Researcher: The target is quinol monooxygenase from Enterobacterales.

Target sequence: MSEVKIVATLTPLPEHLDAVRHAAKAMVPLTHQEAGCLQYDLHESRAIADVRVLANEGKVSFVFIERWKSEDDLKKHVAMPYHDDFLAILDGKLESLNVQRLRAL

Starting binder sequence: SREEAFRAMEARFRAQAKAAGERAKRTSRGPVVDINFDVRGLNLKAVVDVIFENMFEAAKRARQ

Here is the predicted structure of the unmutated complex.
């Protein structure tokens, strides 16, 4: 079975930025305890829009960079009770969600 | 009505996820799935379930 590489990007509604940051940070130590987790790193990103909007700060997003031993291990992660709790906390607080599955070149 | 708008939004989301899975099957470069989902008004558990269902189904077909 081959590794699964994921980039998950959460863009909060502005009024919920702190709540999303807090919940996302809490996921990191929990996820690291899973035997199938090879990498699970949280980053904060600020979009820089094209040159026409340089006067305003871009939206803040939270980016998880993940490596899993197998698809089954990722499925186990998504099925964890604490993962459900995380999504429940985030309900109504996100503008958008992006998930990328990557292939190494 | 609000219910109709909500169902239309969910239908658009599901179509977006399906199309991304189909595009991933046709491409040999870059991300396998790459859609920015507008999730305002949607249940995140349902969104995540659809995303991963499509991702895993695409991988299963590629192994056939």
């Amino acid at each position: 079975m081959s590794e699964v590489k994921i980039v998950a990007t959460l863009t909060p509604l502005p009024e919920h930025l702190d709540a999303v940051r807090h919940a996302a940070k809490a996921m990191v130590p929990l996820t690291h305890q899973e035997a199938g987790c090879l990498q699970y790193d949280l980053h904060e990103s600020r979009a820089i829009a094209d040159v026409r909007v340089l006067a305003n700060e871009g939206k803040v997003s939270f980016v998880f960079i993940e490596r899993w031993k197998s698809e089954d291990d990722l499925k186990k992660h998504v099925a964890m009770p604490y993962h459900d709790d995380f999504l429940a906390i985030l309900d109504g607080k996100l503008e958008s969600l992006n998930v990328q599955r990557l292939r190494a070149l | 009505s609000r219910e109709e708008a909500f169902r239309a939004m969910e239908a658009r989301f599901r179509a977006q996820a399906k199309a991304a899975g189909e595009r991933a099957k046709r491409t040999s470069r870059g991300p396998v799935v790459d859609i920015n989902f507008d999730v305002r008004g949607l249940n995140l558990k349902a969104v995540v379930d659809v995303i991963f269902e499509n991702m895993f189904e695409a991988a299963k077909r590629a192994r056939q």

Modeller: All structures and outcomes here are model predictions, untested by experiment.

Researcher: In the binder, S28 grazes target R103, the I35 backbone hydrogen-bonds to target N98, and K45 forms a salt bridge with target D84. Is S28D+I35W+K45E bad news for binding?

Modeller: Yes, predicted binding is weaker, so the start remains the running best. The mutant cannot be placed reliably on the target. E45 may repel target D84, but its effect cannot be separated from the other edits.

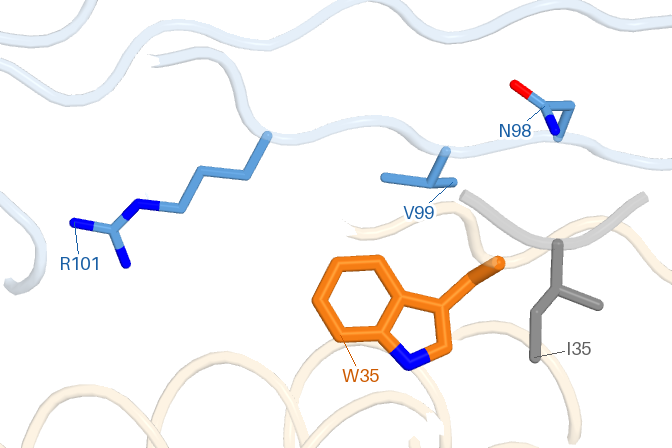
Binder edit I35W near target N98, V99 and R101, with the old side chain gray, the new one orange and target residues blue. These views use one predicted model apiece and draw its polar contacts as dashes; only those that persist from model to model count as bonds in the text.

Researcher: On the binder's strand, V33 brushes target V99, Q100 and R101, and F37 pairs backbones with target L97. Binder loop residue V39 rests against target L94 and S96 and pairs with E95. Would V33Y+F37Y+V39K make binding worse or better?

Modeller: Worse, by prediction, and the start stays. No dependable pose emerges. Lysine may suit the nonpolar contact with target L94 poorly, though either tyrosine could also be responsible.

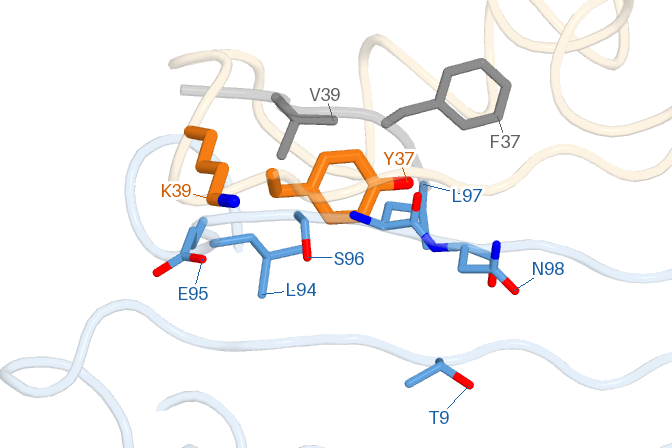
Binder edits F37Y+V39K, laid onto the earlier pose, near target L94, E95, S96 and L97.

Researcher: Binder I35 bonds to target N98, and binder D38 skims target E95 and S96. In the binder's second helix, L44 nestles among target L87, L90, D91 and L94. What consequence does I35A+D38I+L44F have?

Modeller: Binding is predicted to weaken, so these edits are dropped. The pose is again uncertain. Phenylalanine might crowd the leucine patch, or alanine might favor the strand less than isoleucine does.

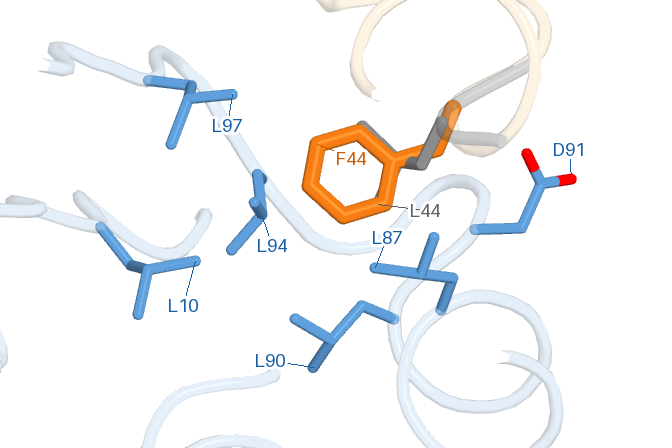
Binder edit L44F near target L87, L90, D91 and L94.

Researcher: Binder loop residue S28 makes only glancing contact with target R103. Does the S28Y mutant bind more tightly or more loosely than the running best?

Modeller: Far more tightly in the prediction, and it becomes the running best. Y28 has no lasting target contact, but the binder's R29 backbone now bonds to target R103, and binder V39 meets target E95. Tyrosine may help shape the loop, although the contacts don't explain so large a gain.

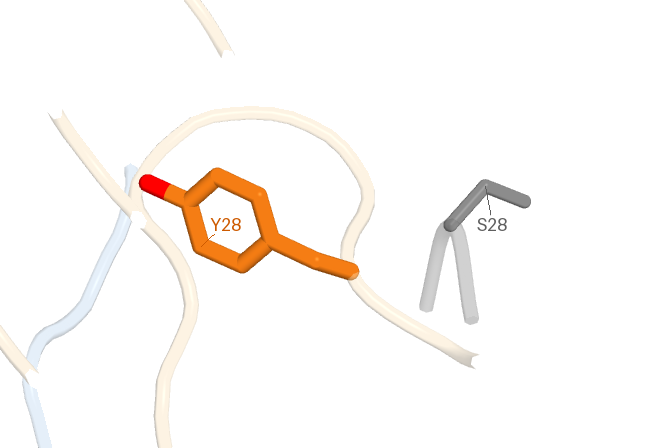
Binder edit S28Y, with the old binder laid onto the new pose and no target residue close enough to draw.

Researcher: Binder helix residues R23 and R61 have no steady target partners, while F37 pairs backbones with target L97. Predict the consequence of R23E+F37V+R61I for target engagement.

Modeller: Probably stronger engagement, and all three edits carry forward. E23 forms a salt bridge with target R103, V37 keeps the pairing, and I61 stays out of contact. The backbone bond to target R103 passes from binder R29 to G30. Binder R29 bonds to target A104 and binder V33 meets target R101, while binder V39 and M55 lose packing against target E95 and V99, respectively. The new charge pair plausibly helps, as might valine's preference for strands, but neither is isolated.

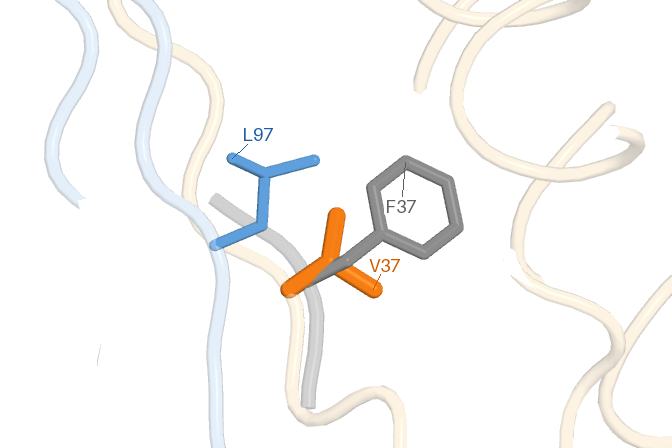
Binder edit F37V beside target L97.

Researcher: On the binder's strand, D34 hydrogen-bonds to target N98 and leans on Q100, while the I35 backbone bonds to target N98 and V99. Is D34N+I35F bad news for binding?

Modeller: No, it's very good news: predicted binding is far stronger, making this the running best. Both positions keep their contacts, and binder N36 gains a hydrogen bond to target N98, though binder R29 loses target A104. A neutral amide may suit the bonding around N98, or phenylalanine may steady the strand. Neither edit can take sole credit.

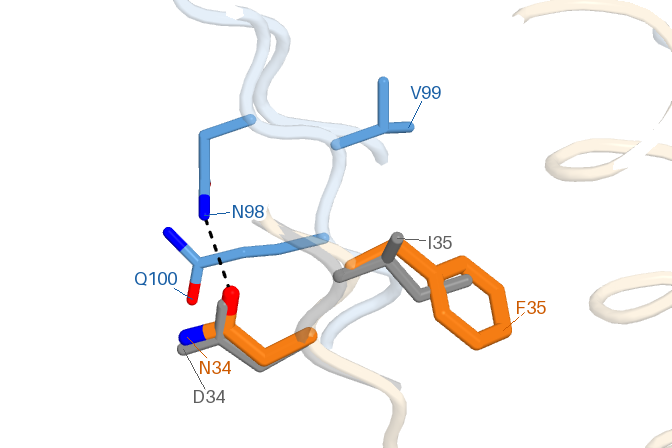
Binder edits D34N+I35F beside target N98, V99 and Q100.

Researcher: Binder loop residue P31 rests on target R101, and binder D38 lightly touches target E95 and S96. Hypothetically, would P31Y+D38L make binding worse or better?

Modeller: Far worse in the model, so neither is kept. Y31 adds a hydrogen bond to target R101, and L38 remains marginal. Despite new packing against target L97 and L102, the binder loses its E23 salt bridge, its N36 hydrogen bond and R40's contact with target E95. Removing the rigid proline may unsettle the loop.

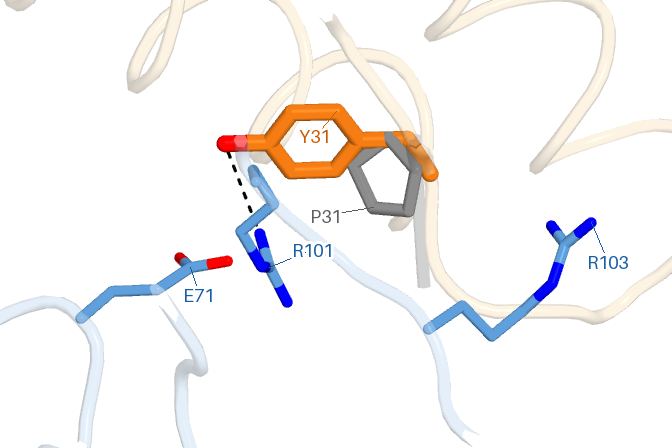
Binder edit P31Y near target E71, R101 and R103.

Researcher: V47, in the binder's second helix, just reaches target L97. What does V47F do to binding?

Modeller: Predicted binding becomes weaker, and valine stays. F47 finds no stable target contact, so the ring apparently adds bulk without useful interface packing.

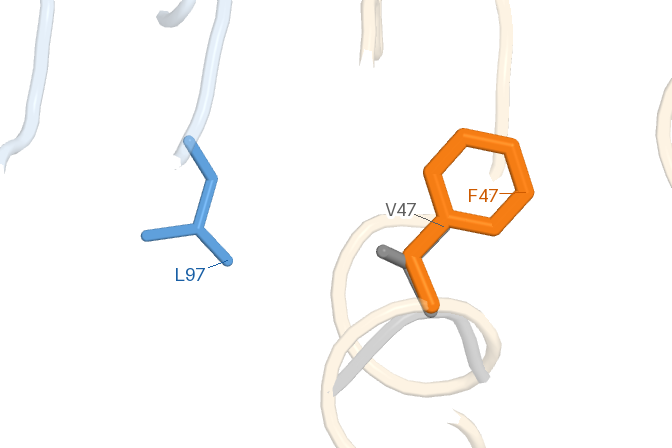
Binder edit V47F near target L97.

Researcher: Binder L44 sits against target L87, L90, D91 and L94, with a backbone bond to D91. Does the L44V mutant bind more tightly or more loosely than the running best?

Modeller: Neither; it is expected to bind about as well, and leucine is retained. V44 keeps those contacts, while binder N43 bonds to target D91 and binder K45 meets target L87. The patch seems to accept a smaller aliphatic side chain.

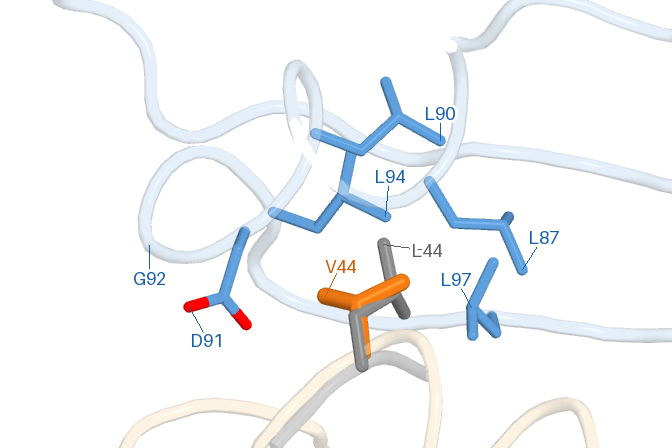
Binder edit L44V among target L87, L90, D91 and L94.

Researcher: Binder A24, in the first helix, grazes target R103, to which the binder's G30 backbone bonds. Binder N34 contacts target N98 and Q100. Predict how A24D+G30Y+N34L affects engagement.

Modeller: Probably much weaker engagement, so the running best stands. None of the new residues holds a target contact. Binder E23, R29 and V32 lose their interactions with target R103, and binder R63 approaches the like-charged target R101. The loop may need glycine's flexibility, and leucine cannot replace the amide's hydrogen bond, but their shares are unknown.

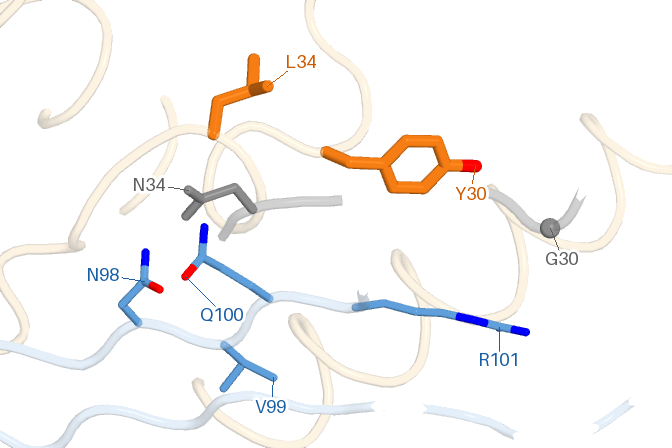
Binder edits G30Y+N34L with target N98, V99, Q100 and R101.

Researcher: Binder strand residue D38 hardly reaches target E95 and S96. Is D38E bad news for binding?

Modeller: Neither good nor bad, by prediction, and aspartate stays. E38 comes near the negative charge of target E95, and binder R40 loses its packing there. Those changes appear to cost little, perhaps because this position is peripheral.

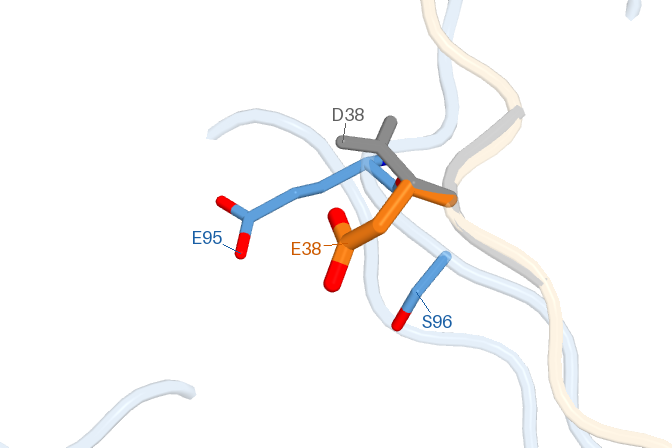
Binder edit D38E beside target E95 and S96.

Researcher: Binder F35 bonds through its backbone to target N98 and V99. In the binder's second helix, F56 lies against target E71, L74 and K75. Would F35S+F56Y make binding worse or better?

Modeller: Much worse, as modelled, and both are dropped. S35 keeps the backbone bonds, but Y56 loses target L74 and binder V33 loses packing against target R101. Serine may support the strand poorly, or tyrosine's hydroxyl may disfavor the nonpolar contact.

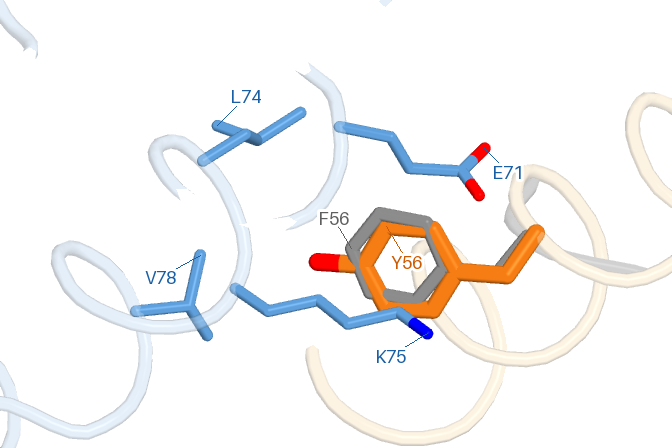
Binder edit F56Y near target E71, L74, K75 and V78.

Researcher: Binder loop residue R29 lies against target R103 despite their shared charge, and binder F35 bonds to target N98 and V99. What consequence does R29K+F35L have?

Modeller: Computed binding becomes far weaker, so the running best holds. K29 still meets target R103 and L35 keeps the backbone bonds, so the contacts offer little explanation. Both mutants that replace F35 fare badly, suggesting that its ring matters, though each carries a second edit.

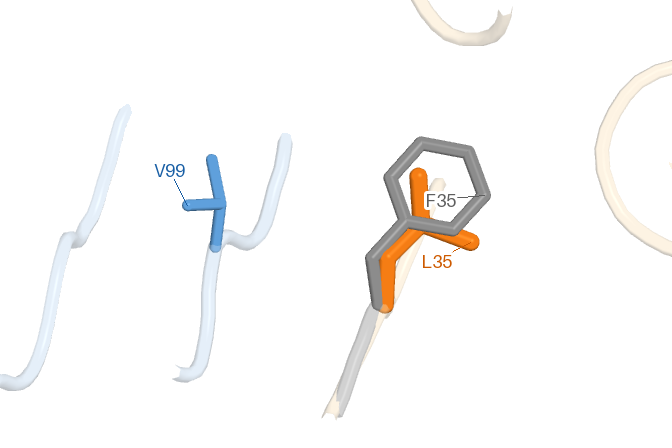
Binder edit F35L beside target V99.

Researcher: Binder E23 and K45 form salt bridges with target R103 and D84, respectively, and A59 in the binder's second helix skims target E71 and R101. Does E23G+K45L+A59V bind more tightly or more loosely?

Modeller: Far more loosely in the prediction, and it is set aside. V59 gains packing against target R101, but G23 has no steady partner and L45 only brushes target D84 and L87. Losing both salt bridges is a likely cause, and glycine may also loosen the first helix.

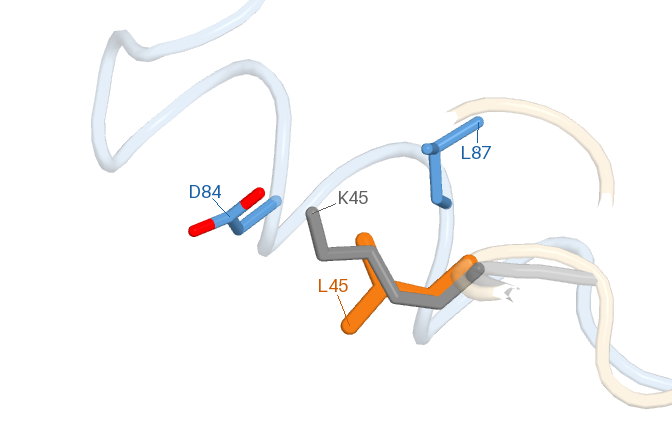
Binder edit K45L near target D84 and L87.

Researcher: T27, in the binder's first helix, has slight contact with target R103. Predict the effect of T27S on engagement.

Modeller: Probably no change, and threonine stays. S27 is just as marginal, while binder R29 regains a bond to the backbone of target A104. Threonine's methyl group seems dispensable.

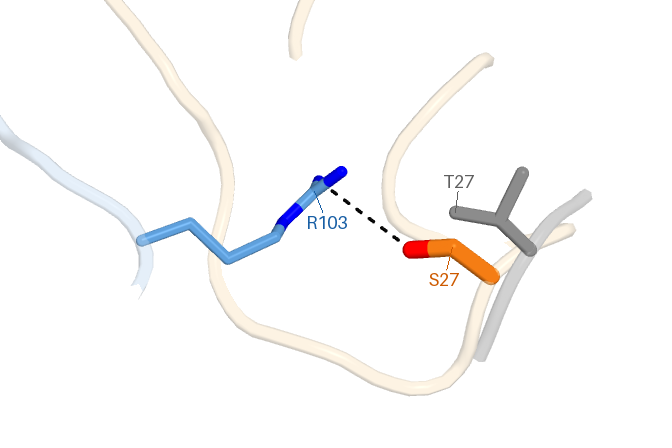
Binder edit T27S near target R103.

Researcher: Binder R29 presses against target R103, bringing two positive charges together. Is R29Y bad news for binding?

Modeller: Yes, predicted binding weakens, so arginine stays. Y29 still rests on target R103 and removes the like-charge pairing, so the contacts don't account for the loss. Arginine may suit this loop's shape better.

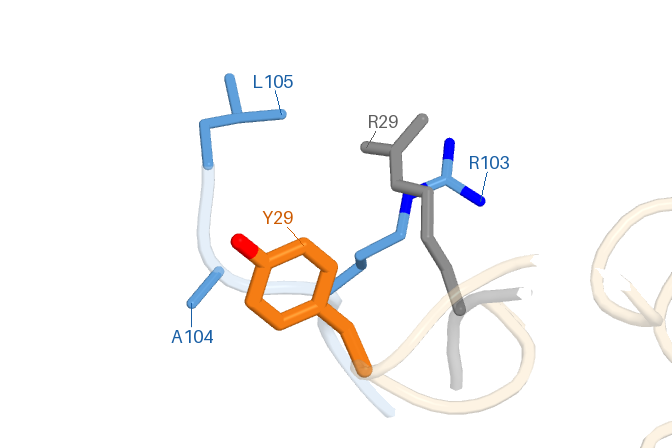
Binder edit R29Y near target R103, A104 and L105.

Researcher: Which design is best overall?

Modeller: The one carrying R23E+S28Y+D34N+I35F+F37V+R61I. It is predicted to bind far better than the start, with a confidently modelled interface.

Final binder sequence: SREEAFRAMEARFRAQAKAAGEEAKRTYRGPVVNFNVDVRGLNLKAVVDVIFENMFEAAKIARQ

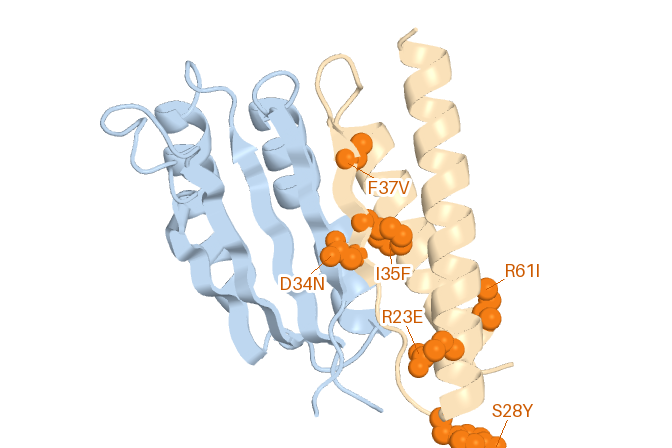
The final complex, with the target pale blue, the binder pale orange and side chains that differ from the start as orange spheres.

Researcher: What does this target want from a binder?

Modeller: The predictions favor a strand-like pairing, in which binder V33, F35, V37 and V39 bond to the backbone of target R101, V99, L97 and E95. Binder amides at 34 and 36 hydrogen-bond to target N98, and phenylalanine appears preferred at 35.

Alongside it, they favor a helix with a nonpolar face. Binder L44 and V48 cover the patch around target L87, with valine also tolerated at 44. Binder I51 meets target L97 and V99, binder M55 meets target I6, and binder F52 and F56 cover target L74. Opposite charges pair binder E23, K45 and R63 with target R103, D84 and E71. In the binder's loop, tyrosine is favored over serine at 28, and arginine over tyrosine at 29.

The predictions argue against phenylalanine at binder position 47. Less certainly, because those edits come in groups, they also disfavor removing the E23 and K45 salt bridges or replacing binder G30, P31, N34, F35 or F56.